Biochemist: The target is an AsnC family transcriptional regulator from Pararhodobacter oceanensis, or possibly one domain of it: MQCVFVQFRCTPGKTYEVATAIYDREIVSELFSTSGDWDLIAKVYIPDDADVGHYLSENLFDVPHISRTLTTMTYKAF

The starting binder is a nanobody: QVQLVESGGGLVQPGGSLRLSCVDSRSISSDDIANWYRQAPGKERELVAALIGKSLLIYADSVKGRFTISRDNAKNTVYLQMRDLKPEDTAVYYCNLRPPRSRDDGPWGQGTQVTVSS

Computed backbone of the complex, before any changes:
């Protein structure tokens, strides 16, 4: 499994709708609200043989009212 | 049949505190989404607070820092702790519990009235 973090910026006033839609997809292991420039952060485990960008676009980024995302890949120990 | 019972409302002076409770007759899962809504006369029902799953908290901007949602799954109870109450908080408060992938549109209890007046 690949582990990535995805931060979301939501349309103002829409964070609940985005958060519940993401939660209802049942593919994130953890989901938090955050302060600062981002509204939400998700921890997502992705199959090793899947393309990260395609997987996220197909399963997560079609949620309405997302204005920006940032995907942070994690590194394994050397 | 789901039966939601809200309680803990009342008349309070500005700056006061109240703790609302919501008891659901069905089993509550830690994966459920718990919400508090309120509706003032002549206004649409609005989300006040949500606890999504175990730890994701969302509050309306008007109540941030003053209200806290929490849940006791052993008692099948959701709470809304309200502090520093203002006349603008006057409304009927409704709770809603739903499993994932369900709609937020009901069932609704009768609600509990909160009145903040000097």
């Amino acid at each position: 499994m690949q582990c990535v973090f995805v931060q979301f910026r939501c349309t103002p006033g829409k964070t609940y709708e985005v958060a519940t839609a993401i939660y209802d997809r049942e593919i994130v292991s953890e989901l938090f609200s955050t302060s600062g420039d981002w509204d939400l952060i998700a921890k997502v485990y992705i199959p090793d043989d899947a393309d990260v960008g395609h997987y996220l676009s197909e399963n997560l980024f079609d949620v309405p009212h997302i204005s920006r995302t940032l995907t942070t890949m994690t590194y394994k120990a050397f | 049949q789901v039966q939601l019972v809200e309680s803990g409302g009342g008349l309070v002076q500005p700056g006061g505190s109240l703790r609302l409770s919501c008891v659901d007759s069905r089993s509550i899962s830690s994966d459920d989404i718990a919400n508090w809504y309120r509706q003032a006369p002549g206004k649409e029902r609005e989300l006040v607070a949500a606890l999504i799953g175990k730890s994701l908290l969302i509050y309306a901007d008007s109540v941030k820092g003053r209200f806290t949602i929490s849940r006791d799954n052993a008692k099948n109870t959701v709470y809304l702790q309200m502090r520093d109450l203002k006349p603008e908080d006057t409304a009927v408060y409704y709770c809603n519990l739903r499993p994932p992938r369900s709609r937020d549109d009901g069932p609704w209890g009768q609600g509990t009235q909160v009145t903040v007046s000097s």

Where does it sit?

Structural biologist: Every structure and outcome here is a computed prediction, with no assay behind it. The target offers a helical face with T15, Y16, A19, T20, Y23 and D24, a loop bearing E26, and a strand with L31, F32 and S33. The nanobody surrounds the two tyrosines, lays CDR2 along the strand and reaches target D24 with CDR3. Numbering is sequential along each chain, not by an antibody scheme.

Biochemist: The first round is R101G in CDR3, where arginine rests against target D24 and hydrogen-bonds with it. Would the variant outcompete the starting design?

Structural biologist: Yes, it is predicted to, and it becomes the baseline. Glycine keeps the backbone hydrogen bond to D24, though the side-chain contacts go, as does binder D104's bond to target Y16. The backbone seems to be what matters here.

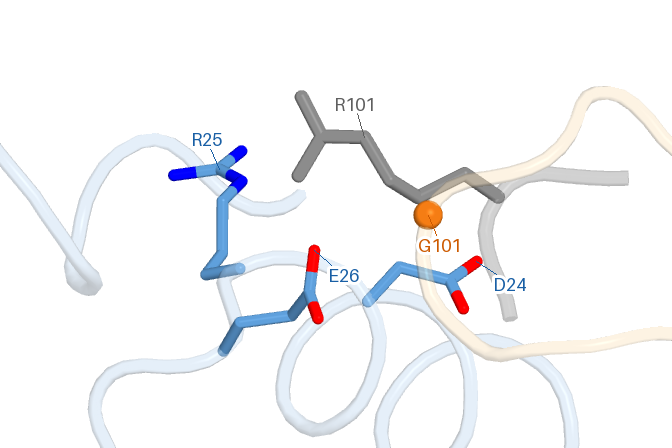
R101G beside target D24, R25 and E26, with the old side chain gray, the new orange and the target's residues blue. Here and below, any dashes link polar atoms that lie close in one sampled model; only those that persist from model to model count as bonds in the text.

Biochemist: In CDR1, I33 lies against target T20 and Y23. Is I33H a help, a hindrance or neither?

Structural biologist: A major hindrance to predicted binding. No reliable pose emerges, so I can only infer that a polar ring is a poor substitute for isoleucine's hydrophobic contact.

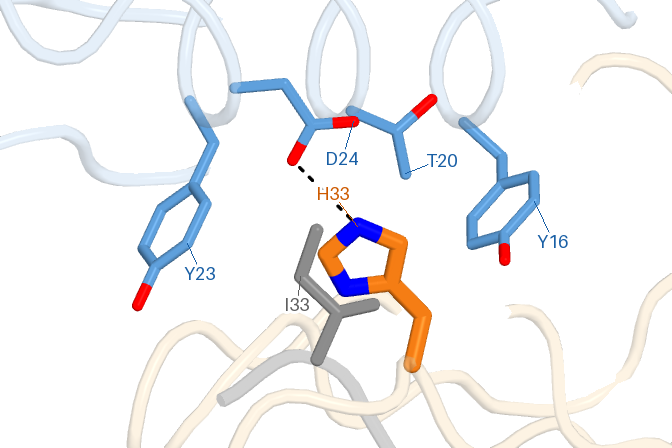
I33H with target Y16, T20, Y23 and D24.

Biochemist: Next, D31K comes with L56A. Binder D31's backbone bonds to target Y23, and L56 in CDR2 touches target L31 and F32. Does the pair strengthen, weaken or preserve binding?

Structural biologist: Strengthens it greatly, by this prediction, and both mutations carry forward. A56 keeps the packing and adds a backbone-to-backbone hydrogen bond with target L31, while binder S55 now meets F32. K31 has no steady contact and binder I33 loses target T20, but binder D32 gains packing and a hydrogen bond with Y23. A smaller residue may let CDR2 approach the strand, though neither mutation can be credited separately.

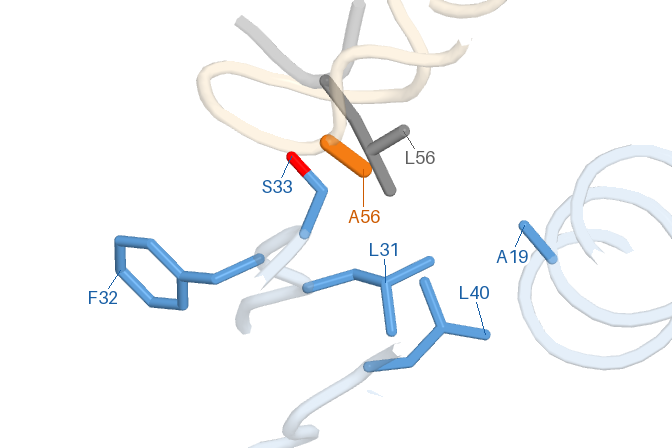
L56A with target A19, L31, F32, S33 and L40.

Biochemist: Binder I33 now touches only target Y23. Does I33V bind less or more avidly than the baseline?

Structural biologist: Less avidly, as modelled. Valine still reaches Y23, but binder D32 loses its hold on that tyrosine, and K31's backbone bonds to it instead. Isoleucine's extra carbon may help seat CDR1.

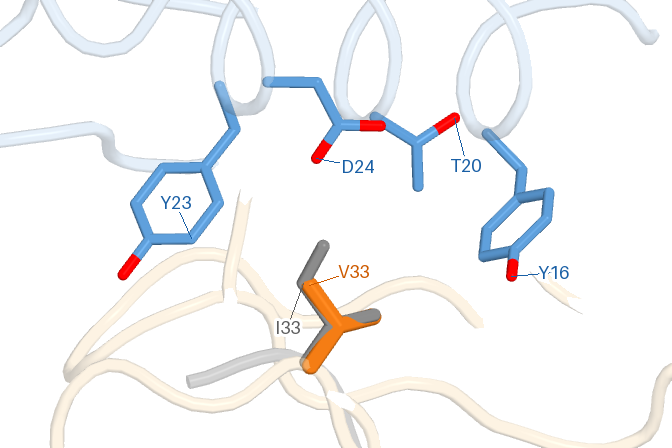
I33V with target Y16, T20, Y23 and D24.

Biochemist: Binder G101 holds target D24 through its backbone. Is G101D predicted to be the better binder?

Structural biologist: No, predicted far worse. The backbone bond survives, but the new carboxylate sits near target E26, and the like charges probably repel.

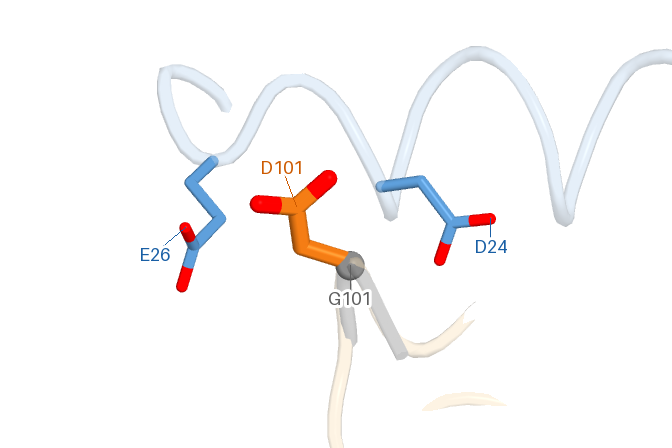
G101D beside target D24 and E26.

Biochemist: Binder A56 bonds to target L31's backbone and nestles against L31 and F32. Would A56E outcompete the baseline?

Structural biologist: No, it is expected to lose badly. Its placement is uncertain, but a long, charged side chain plausibly fits poorly against those hydrophobic residues.

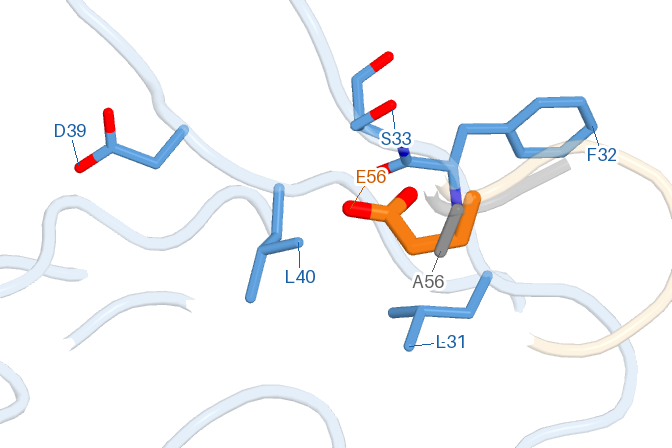
A56E overlaid on the earlier design's pose, with target L31, F32, S33, D39 and L40.

Biochemist: This round pairs A56P, at that same strand contact, with N35T. Binder N35 touches and hydrogen-bonds to target Y16. What is your verdict?

Structural biologist: A large predicted hindrance. T35 touches Y16 without the hydrogen bond, and P56 only grazes target S33. Binder R98 and D104 now bond to Y16, but R98's salt bridge with target D24 is gone. Proline lacks the amide hydrogen used in strand pairing, a plausible cause, though threonine may contribute.

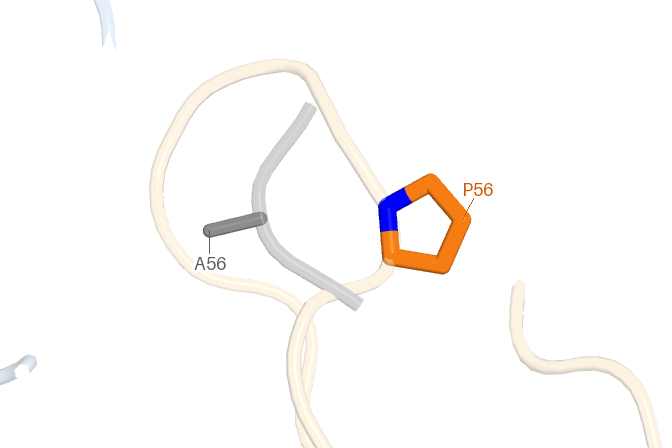
A56P, with the old binder overlaid on the new pose and no target residue near enough to draw.

Biochemist: Now I33L with R98E. The isoleucine contacts target Y23, and the arginine forms that bridge to D24. What is your estimate for binding?

Structural biologist: Much weakened, by this prediction, with no dependable pose. Replacing D24's positive partner with an acid is the obvious suspect, but leucine's different shape could matter too.

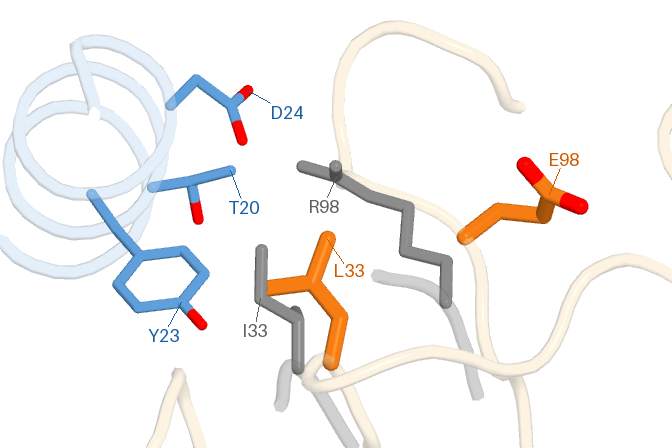
I33L and R98E with target T20, Y23 and D24.

Biochemist: P100 in CDR3 leans on target Y23 and E26. Does P100N bind less or more avidly?

Structural biologist: Far less avidly, in the prediction. Asparagine touches the same residues, so the contacts don't explain it. Proline's rigidity may hold the loop in shape.

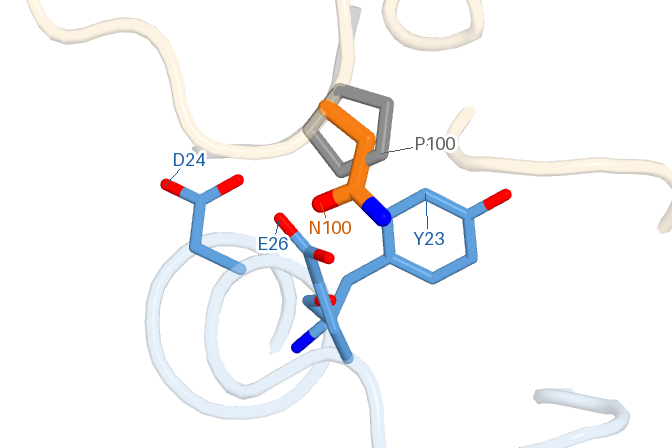
P100N with target Y23, D24 and E26.

Biochemist: Back to binder G101 and its backbone bond to target D24. Is G101V predicted to bind better?

Structural biologist: No, much worse. The bond remains, and valine touches target E26 while binder P100 loses that contact. Even an uncharged side chain may crowd this turn.

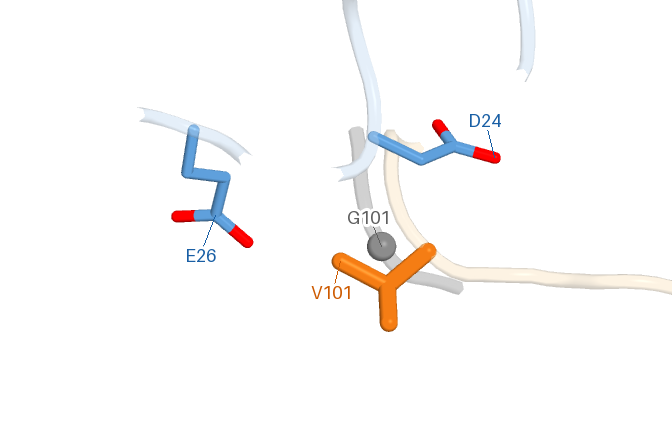
G101V beside target D24 and E26.

Biochemist: And G101L, replacing that same glycine beside target D24: would it outcompete the baseline?

Structural biologist: No, it is predicted to lose by a wide margin. Leucine keeps the backbone bond and touches D24 and E26, and binder I33 regains target T20, but P100 again loses E26. Extra contacts don't rescue it, perhaps because the turn needs glycine's small size or backbone freedom.

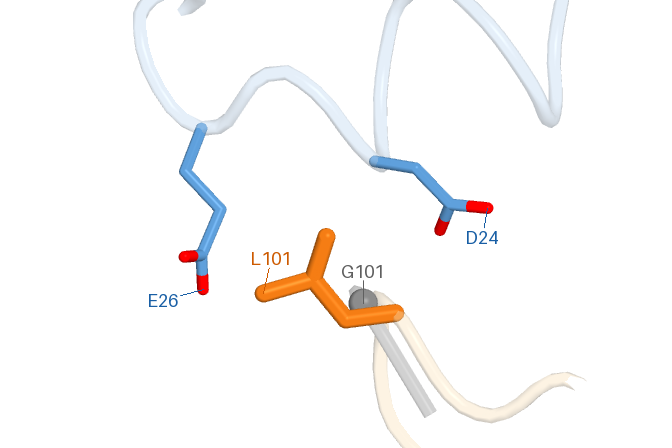
G101L beside target D24 and E26.

Biochemist: R98K changes the binder arginine that pairs with target D24. A help, a hindrance or neither?

Structural biologist: A severe hindrance, as computed. Lysine loses the salt bridge and merely brushes target Y16, while binder P100 comes away from E26. Positive charge alone seems insufficient; arginine's reach and broad guanidinium group probably matter.

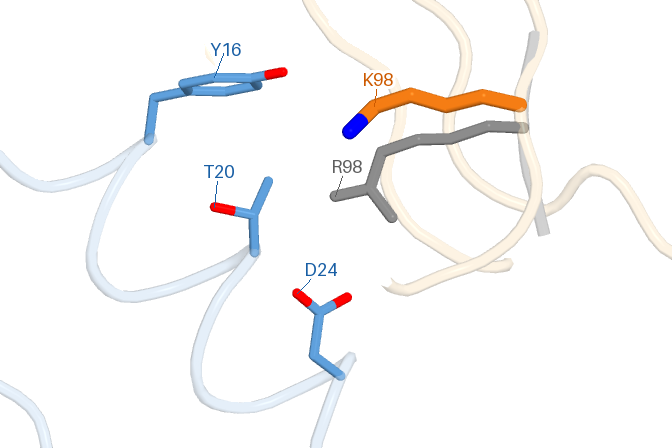
R98K with target Y16, T20 and D24.

Biochemist: In CDR2, I52 touches target Y16, A19, T20 and Y23, while S55 touches target F32 and pairs with S33's backbone. Does I52L with S55R strengthen, weaken or preserve binding?

Structural biologist: Weakens it sharply, by the computed estimate, and no trustworthy pose results. Altered branching might spoil the fit against the helix, or arginine might crowd the strand; I can't separate them.

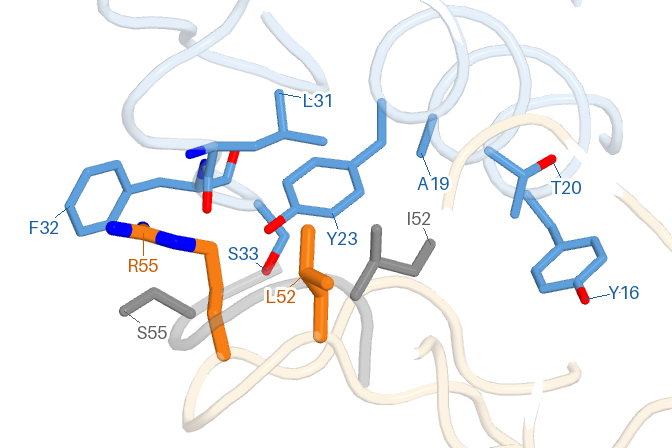
I52L and S55R overlaid on the earlier design's pose, with target Y16, A19, T20, Y23, L31, F32 and S33.

Biochemist: Binder D32 and I33 both touch target Y23, with D32 also hydrogen-bonding to it. Does D32E with I33Y bind less or more avidly?

Structural biologist: Much less avidly, as predicted. E32 retains aspartate's contacts. Y33 spreads over target T20, Y23 and D24, bonding to T20's backbone and to D24. However, binder R98 trades its D24 salt bridge for a bond to target Y16, and P100 loses E26. The bulky ring may displace CDR3, although D32E could share the blame.

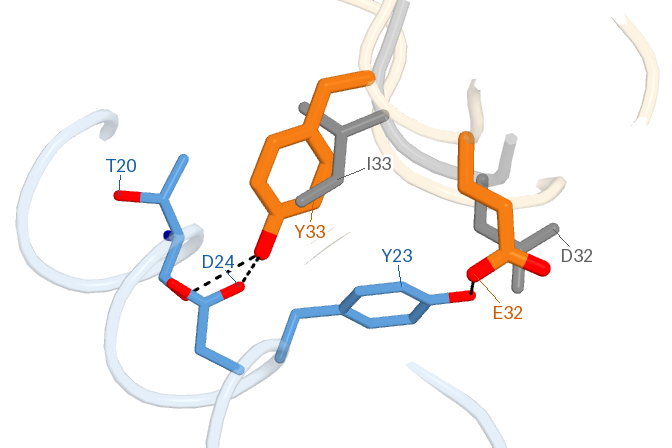
I33Y and D32E with target T20, Y23 and D24.

Biochemist: Now D32E comes with P100L. Both original residues contact target Y23, and the proline also meets E26. Is this predicted to be the better binder?

Structural biologist: No, predicted far worse. Both replacements keep the same partners, leaving the drop unexplained by contacts. Lost proline rigidity would agree with P100N, but D32E is never seen alone.

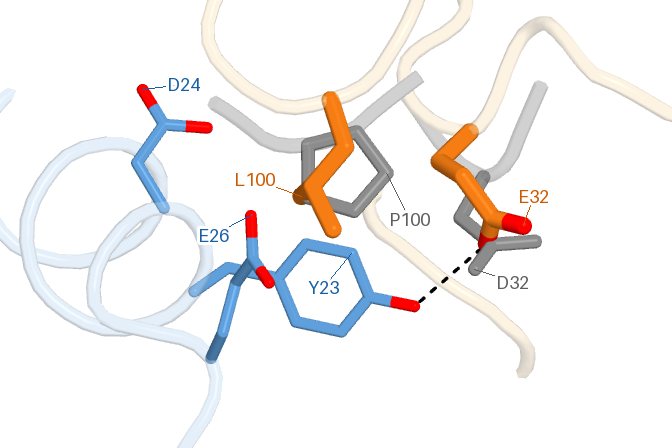
P100L and D32E with target Y23, D24 and E26.

Biochemist: Next are K54R and L57F in CDR2. K54 has no lasting target contact, and L57's backbone bonds to target S33. Would this variant outcompete the baseline?

Structural biologist: Yes, it is expected to, and both mutations join the baseline. R54 still has no steady partner, and F57 keeps the same backbone bond. The contacts reveal neither why it improves nor which mutation is responsible.

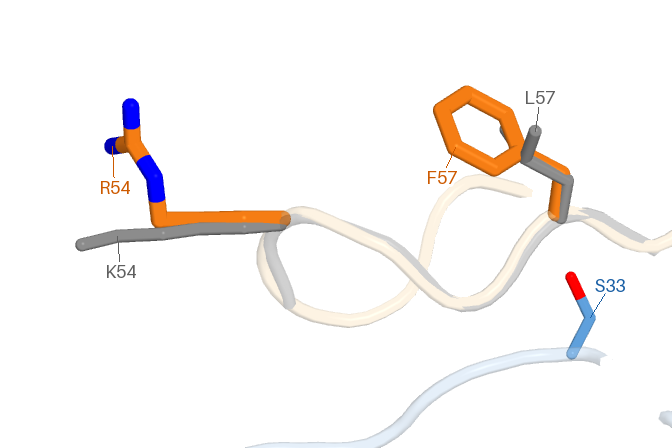
L57F and K54R with target S33.

Biochemist: What is your verdict on I52M with S55M? Binder I52 spans the target helix from Y16 to Y23, and S55 engages target F32 and S33.

Structural biologist: A substantial predicted hindrance. M52 keeps the same neighbors, but the pose shifts. M55 now touches target Y23 and S29, and the backbones of M55 and F57 bond to target L31 in place of A56's. Binder D32 loses Y23, which bonds to the backbones of K31 and G53 instead. Either or both methionines may push CDR2 out of its favored alignment with the strand.

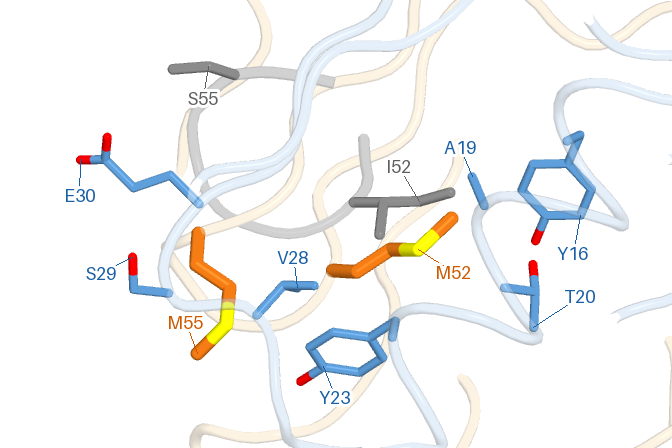
I52M and S55M with target Y16, A19, T20, Y23, V28, S29 and E30.

Biochemist: Binder G53 only skims target Y23, and F57's backbone bonds to target S33. Does G53R with F57H strengthen, weaken or preserve binding?

Structural biologist: Weakens it greatly, by this prediction. Without a reliable pose, I can only suggest that arginine lacks room near Y23, and histidine may have its own cost.

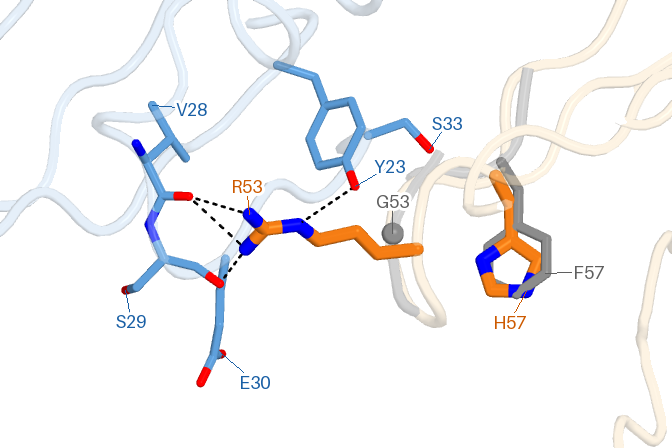
G53R and F57H with target Y23, V28, S29, E30 and S33.

Biochemist: Which design comes out best overall?

Structural biologist: The one carrying D31K, K54R, L56A, L57F and R101G, predicted to bind far better than the start, with a confidently modelled interface: QVQLVESGGGLVQPGGSLRLSCVDSRSISSKDIANWYRQAPGKERELVAALIGRSAFIYADSVKGRFTISRDNAKNTVYLQMRDLKPEDTAVYYCNLRPPGSRDDGPWGQGTQVTVSS

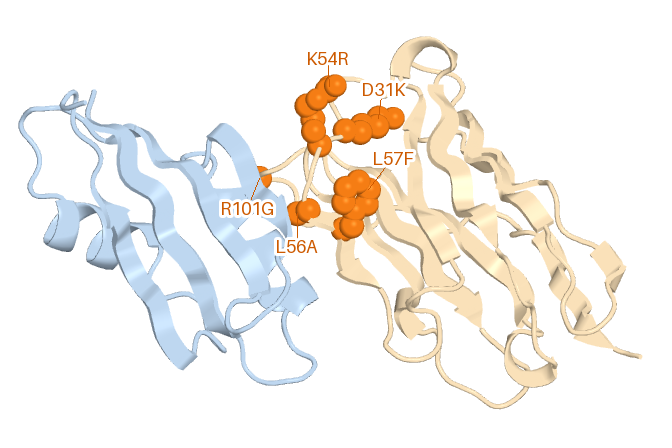
The whole final complex, with the target pale blue, the binder pale orange and side chains that differ from the start as orange spheres.

Biochemist: So what does this target want from a binder?

Structural biologist: The predictions favor a close fit around its tyrosines. Target Y16 takes a hydrogen bond from binder N35 and hydrophobic packing from L47, A50, I52 and I58. Target Y23 meets binder D32, I33, I52 and P100, with isoleucine preferred over valine or histidine at 33.

Along the target strand, they favor backbone hydrogen bonds from binder positions 55 to 57, with small residues at 55 and 56, though much of that evidence comes from paired mutations. At the acidic patch of target D24 and E26, they favor binder arginine at 98, proline at 100 and glycine at 101. Binder R103 also forms a salt bridge with D24 in the final model.

They argue against glutamate at 56, lysine at 98, and acidic or bulky side chains at 101, even when the replacement touches more of the target.